Substitutions in a nanobody against a PilT domain protein

The starting design is a nanobody (VHH) with no dependable predicted placement on its target, a PilT domain protein from Spirochaetota. All structures here, and all judgements of whether binding rises, falls or holds, are computed rather than measured.

The target sequence is: MTDKIIFLDTNILVYANDNAYPEKQKIARNYIREVIITGNGYISTQVLAEFWVTVTQKLPTCLSQDLAREQISLFSNFHIIPVEYPTILEAIRLQERYQISFWDAQIIASALQVNATVLLTEDLQHGLSINSITIQNPFL

The starting nanobody is: QLQLVESGGGLVQAGGSMRLSCAASGSISNYAIGWHRQAPGKQRELVAAIYDEDTYYDDSVKGRFTISRDNTKNTVYLQMNSLKVEDTAVYYCARVQNYNSNRGYWGQGTQVTVSS

Residues are numbered sequentially along each chain, not by an antibody scheme. Each trial alters the nanobody's binding loops (CDR1, CDR2 or CDR3) and is compared with the baseline, the best design so far.

What verdict does Y31I, in CDR1, deserve? Neutral; predicted binding is about flat. An aromatic ring gives way to a branched aliphatic side chain, and the binder still finds no definite site. The starting design remains the baseline.

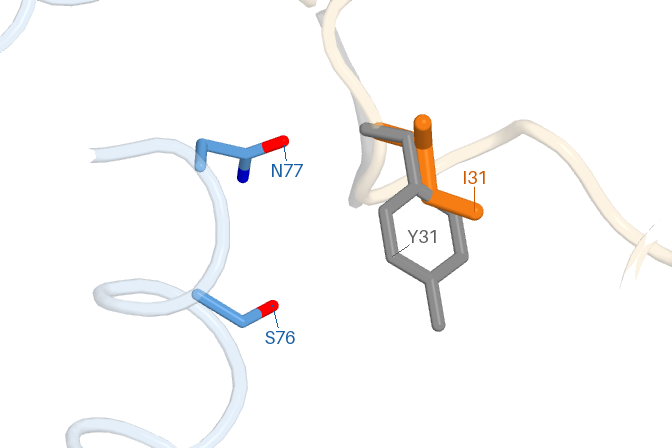
Y31I is shown with the old side chain in gray, the new one in orange, and target Ser76 and Asn77 in blue. Only one of the repeated predictions is pictured each time, with dashes for its possible hydrogen bonds; the discussion ignores those that don't recur across predictions.

Is Y31R bad news for binding? Yes, predicted binding suffers. The same position now carries a positive charge, but neither design docks reliably, so no contact explains the decline.

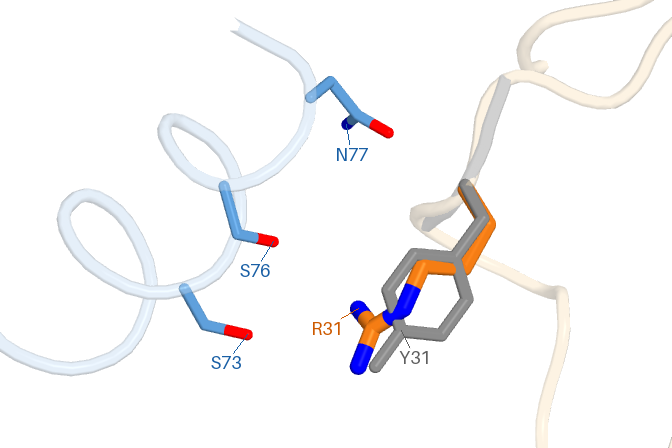
Y31R is shown with target Ser73, Ser76 and Asn77.

Does R95A/V96F make the binder stick better? No, it is predicted to bind worse. CDR3 loses a long, charged side chain and gains a ring next door. With the placement still uncertain, neither change can be singled out.

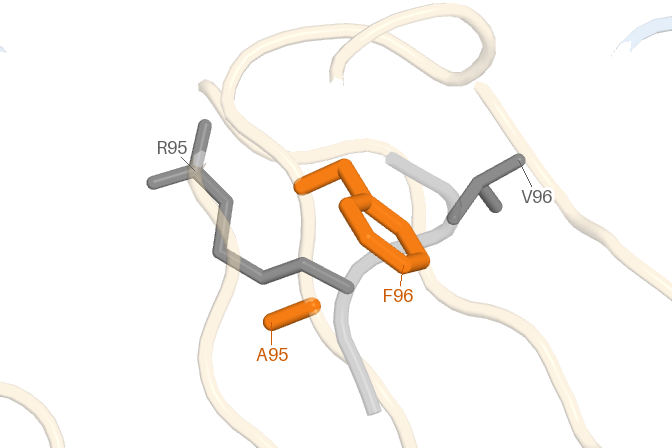
R95A/V96F is shown with the old binder laid onto the new pose and no target residue close enough to draw.

Y51Q/R95F would impair recognition of the target: true? True, as modelled. CDR2 trades a ring for an amide and CDR3 trades a charge for a ring, but there is no trustworthy interface to interpret.

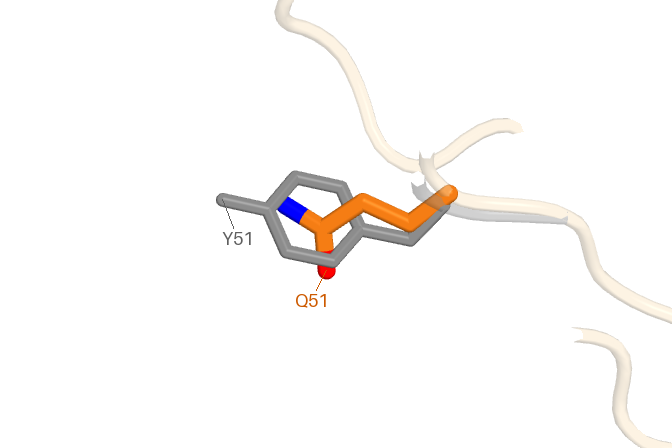
Y51Q is shown with the old binder laid onto the new pose and no target residue close enough to draw.

How would you judge Y31N/R95Q? Neutral; computed binding hardly moves. Both new amides can form hydrogen bonds, yet no clear docking emerges, and the baseline stands.

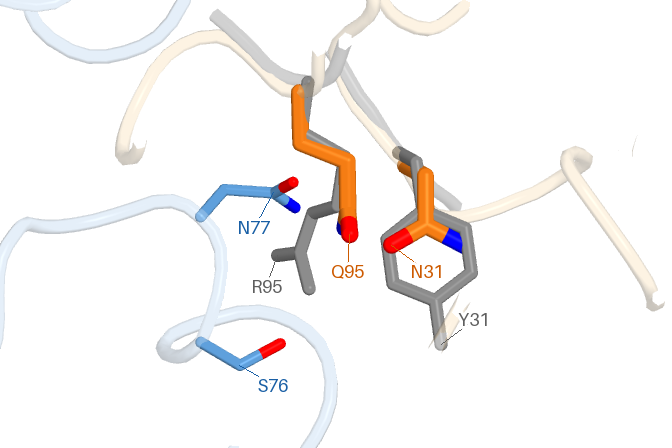
Y31N/R95Q is shown with target Ser76 and Asn77.

Does A32L hurt binding? Yes, it is predicted to. Leucine adds hydrophobic bulk to CDR1, though without a settled pose the reason for the loss is unknown.

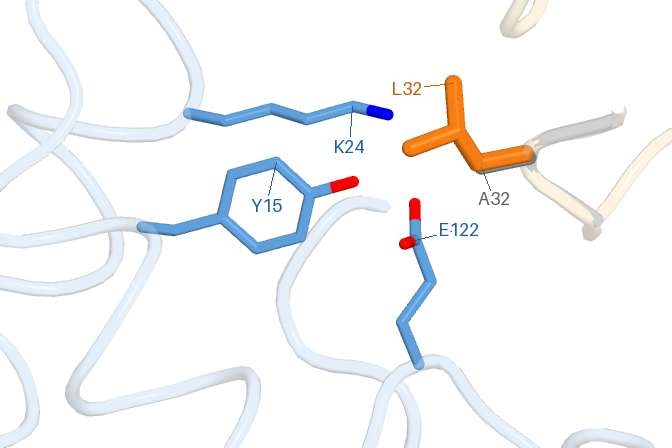
A32L is shown with target Tyr15, Lys24 and Glu122, the old binder laid onto the new pose.

Would N30L/V96I tighten the binder's hold? No, modelled binding is worse. Making CDR1 and CDR3 more hydrophobic in this way leaves the placement unresolved, and the starting design is still the baseline.

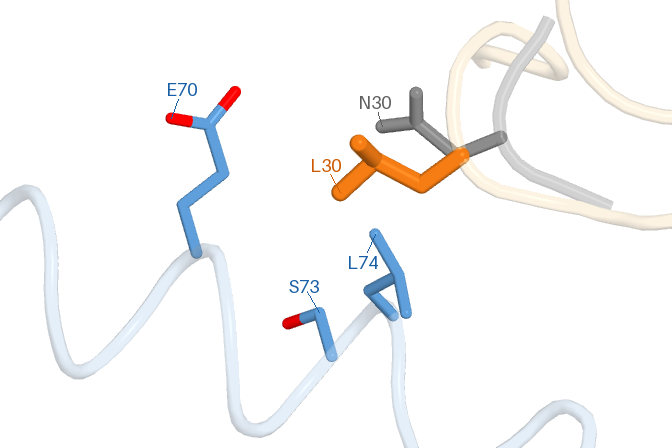
N30L is shown with target Glu70, Ser73 and Leu74.

N30L/Q97K would impair recognition: true? Not true; predicted recognition improves greatly, and this becomes the baseline. The binder now has a well-defined site. Its Leu30 rests against target Glu70 and Leu74, with a backbone hydrogen bond to target Asn77. Its Lys97 hydrogen-bonds to the backbone of target Ser76 and Phe78 and lies against target His79, to which its own backbone also bonds.

Lysine's long reach and charged tip plausibly suit backbone carbonyls, while leucine suits the nonpolar parts of a helix face. N30L brings no benefit alongside V96I, which suggests that Lys97 matters, but neither substitution is tested alone.

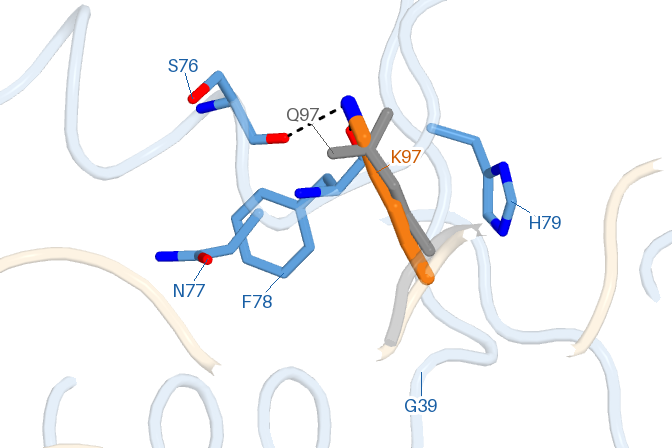
Q97K is shown with target Gly39, Ser76, Asn77, Phe78 and His79.

What is your verdict on N100F, in CDR3? Unfavourable; predicted binding goes down. Binder Asn100 hydrogen-bonds to the backbone of target Gly39. Phenylalanine instead lies against target Met1, Thr2, Gly39 and Asn40, and binder Ala32 gains contact with target Ile36. The added packing apparently fails to repay the lost hydrogen bond.

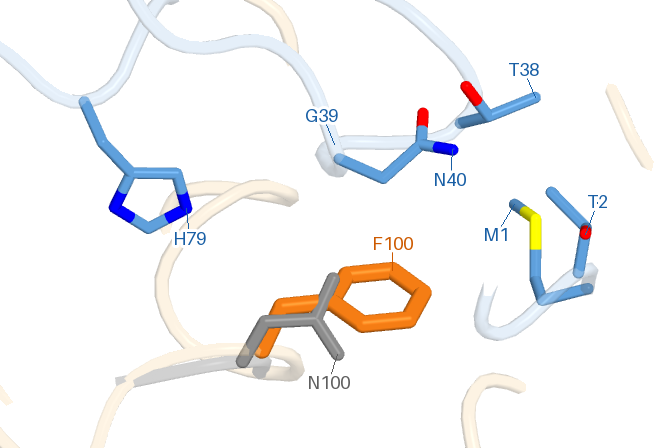
N100F is shown with target Met1, Thr2, Gly39 and Asn40.

Is D54S/S101P bad news? Yes, modelled binding suffers badly, and the defined pose is lost. In the baseline, CDR2's Asp54 forms a salt bridge with target Arg33, while CDR3's Ser101 only grazes target His79. Serine removes the charge and proline restricts the backbone, so this trial alone cannot assign blame.

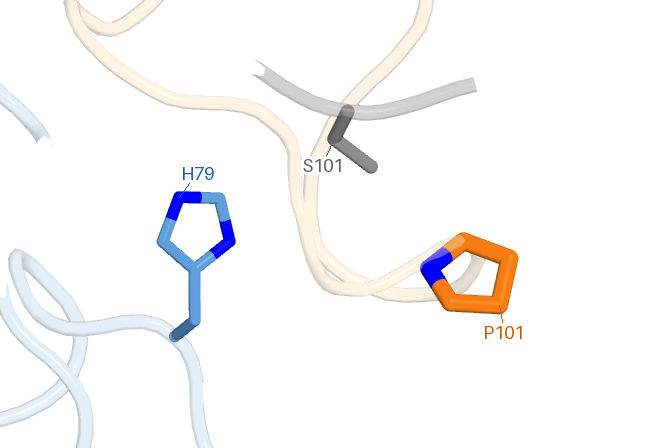
S101P is shown with target His79, the variant laid onto the earlier design's pose.

Does Y31W/V96A help the binder stick? No, predicted binding stays roughly level, and the baseline is kept. Binder Tyr31 brushes target Ser73, Ser76 and Asn77; tryptophan brushes only the last. Binder Val96 skims target Ile36 through Gly39, whereas alanine packs against target Ile37.

Elsewhere, binder Leu30, Tyr56 and Lys97 gain contact with target Ser73, Ile37 and Asn77, respectively. However, Leu30 leaves target Glu70, and binder Asp52 loses its packing and salt bridge with target Arg33. The gains and losses may cancel.

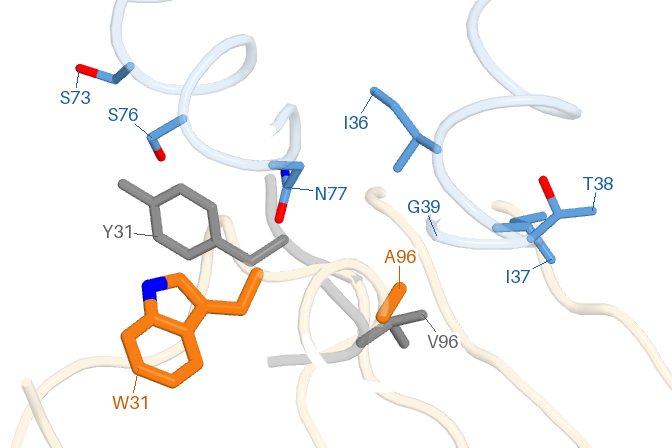
Y31W/V96A is shown with target Ile36 through Gly39, Ser73, Ser76 and Asn77.

D54S alone would impair recognition: true? True; predicted recognition is severely impaired. Short, neutral serine cannot keep the salt bridge to target Arg33, and the binder no longer docks reliably. The damage needs no help from S101P, which suggests that this charge pair is an anchor.

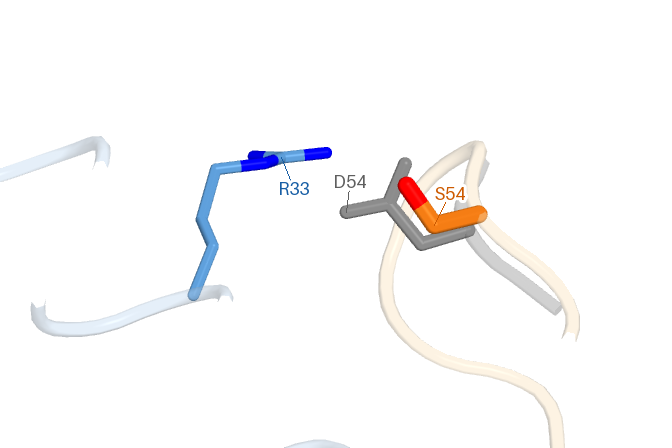
D54S is shown with target Arg33, the variant laid onto the earlier design's pose.

How would you rate Y31R/D52W? Strongly unfavourable; computed binding drops sharply, and the placement becomes uncertain. Binder Tyr31 touches the target only lightly, whereas CDR2's Asp52 packs and pairs charges with target Arg33. Losing that pair is a plausible cause, but Y31R is also unfavourable in the starting design and may contribute.

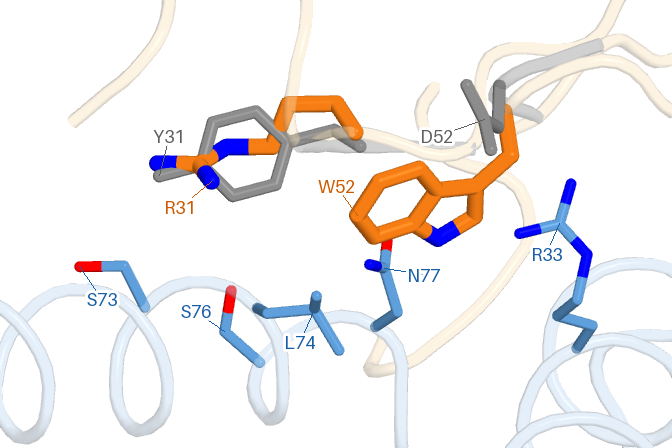
Y31R/D52W is shown with target Arg33, Ser73, Leu74, Ser76 and Asn77, the variant laid onto the earlier design's pose.

Does Y51D/R95G spell trouble? Yes, predicted binding is far worse, with no dependable pose. Binder Tyr51 lies against target Arg33 and Ile36, and binder Arg95 hydrogen-bonds to target Ser76, including its backbone, and Asn77. Aspartate lacks the ring's packing surface and glycine has no side chain to make those bonds, so either loss could matter.

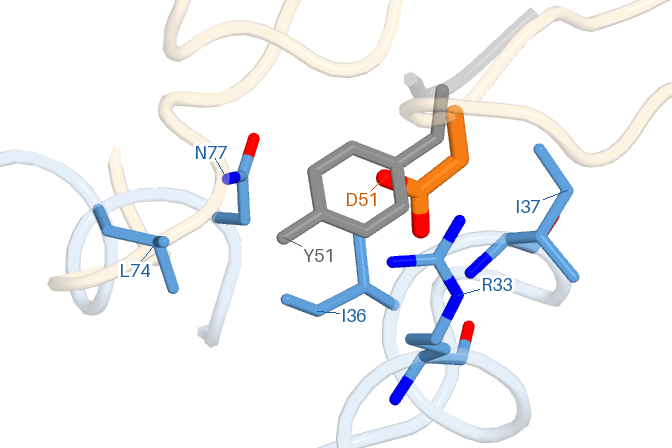
Y51D is shown with target Arg33, Ile36, Ile37, Leu74 and Asn77, the variant laid onto the earlier design's pose.

Does Y31L/Y51F make the binder stick better? Yes, predicted binding improves, and both substitutions join the baseline. Binder Leu31 stays peripheral, grazing target Ser76 and Asn77 but no longer Ser73. Binder Phe51 keeps the ring's contacts with target Arg33 and Ile36 and adds target Leu74. Shedding the hydroxyl may suit this largely nonpolar patch, although the two substitutions are not separated.

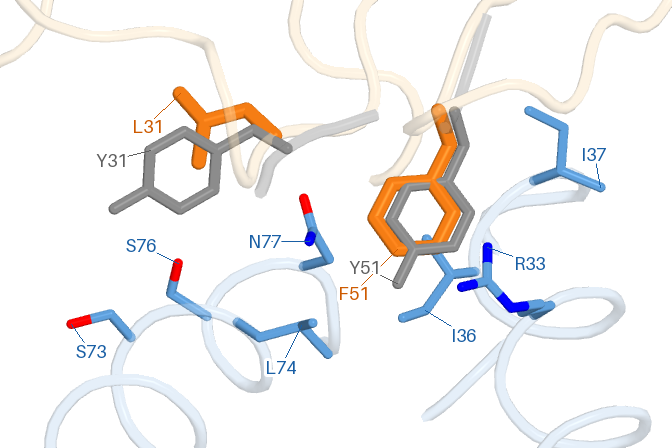
Y31L/Y51F is shown with target Arg33, Ile36, Ile37, Leu74, Ser76 and Asn77.

Y56K, in CDR2, would impair recognition: true? Not true; modelled recognition improves, and the substitution is carried forward. Binder Tyr56 leans on target Met1, whereas lysine lies against target Ile37, which binder Phe51 now reaches too. Binder Leu46 and Tyr99 also release target Met1. Lysine's hydrocarbon stem can pack like a nonpolar side chain, and contact with the helix may be worth more than contact with the chain's end.

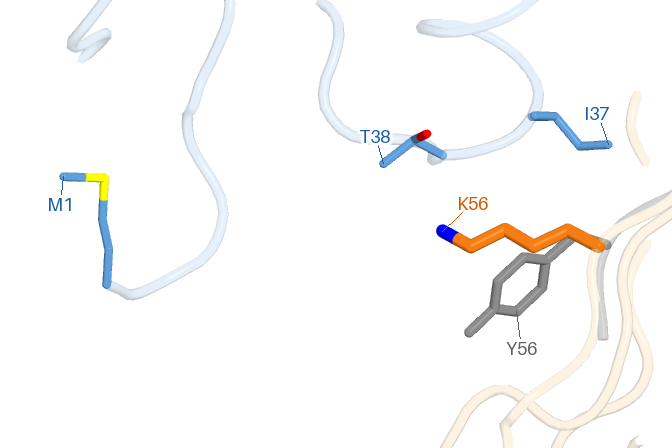
Y56K is shown with target Met1, Ile37 and Thr38.

What verdict fits D52I/V96D? Very unfavourable; predicted binding falls steeply. Binder Ile52 gives up aspartate's packing and salt bridge with target Arg33 and finds no stable partner. Binder Asp96 skims target Ile36 through Gly39 as valine does, but brings a charge beside nonpolar side chains. Binder Ala49 gains contact with target Ile37, while binder Phe51 loses it and binder Leu30 leaves target Leu74. The missing bridge, the new charge or both may be responsible.

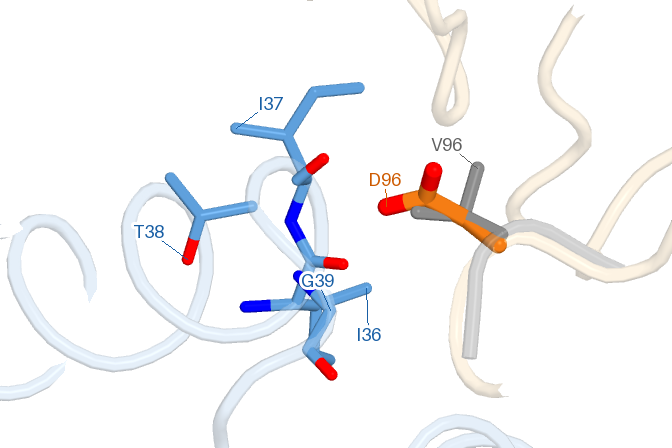
V96D is shown with target Ile36, Ile37, Thr38 and Gly39.

The best design overall carries N30L/Y31L/Y51F/Y56K/Q97K. It has a confidently modelled interface and is predicted to bind far better than the start.

Its sequence is: QLQLVESGGGLVQAGGSMRLSCAASGSISLLAIGWHRQAPGKQRELVAAIFDEDTKYDDSVKGRFTISRDNTKNTVYLQMNSLKVEDTAVYYCARVKNYNSNRGYWGQGTQVTVSS

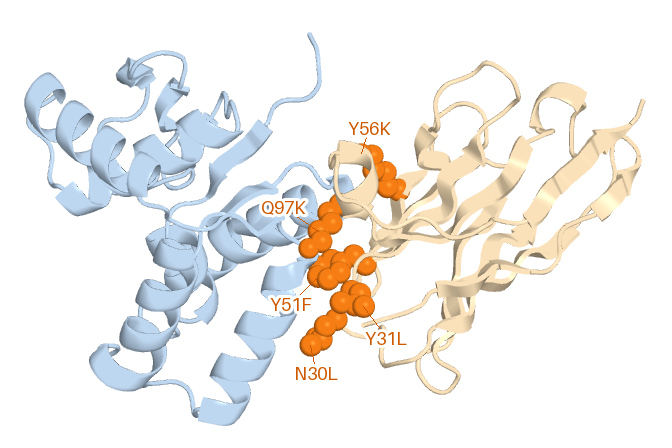
The final complex is shown with the target in pale blue, the binder in pale orange and the side chains that differ from the start as orange spheres.

Against this target, the predictions favor acidic side chains at binder positions 52 and 54, both paired with target Arg33; the evidence is most direct for Asp54. They favor nonpolar packing on the helices, with binder Leu30 against target Glu70 and Leu74, binder Phe51 across target Arg33, Ile36, Ile37 and Leu74, and binder Lys56 against target Ile37. They also favor hydrogen-bond donors in CDR3: Arg95 and Lys97 for the target stretch from Ser76 to His79, and Asn100 for the backbone of target Gly39. The binder's backbone at Leu30 and Ala32 adds bonds to target Asn77.

Binder position 31 is peripheral and appears to accept several uncharged side chains. The predictions argue against arginine there, against removing either aspartate, and against trading the hydrogen bond at position 100 for a bulky ring. Less certainly, since these changes come paired with others, they also discourage an acid at binder position 51 or 96 and a tiny or nonpolar residue at 95.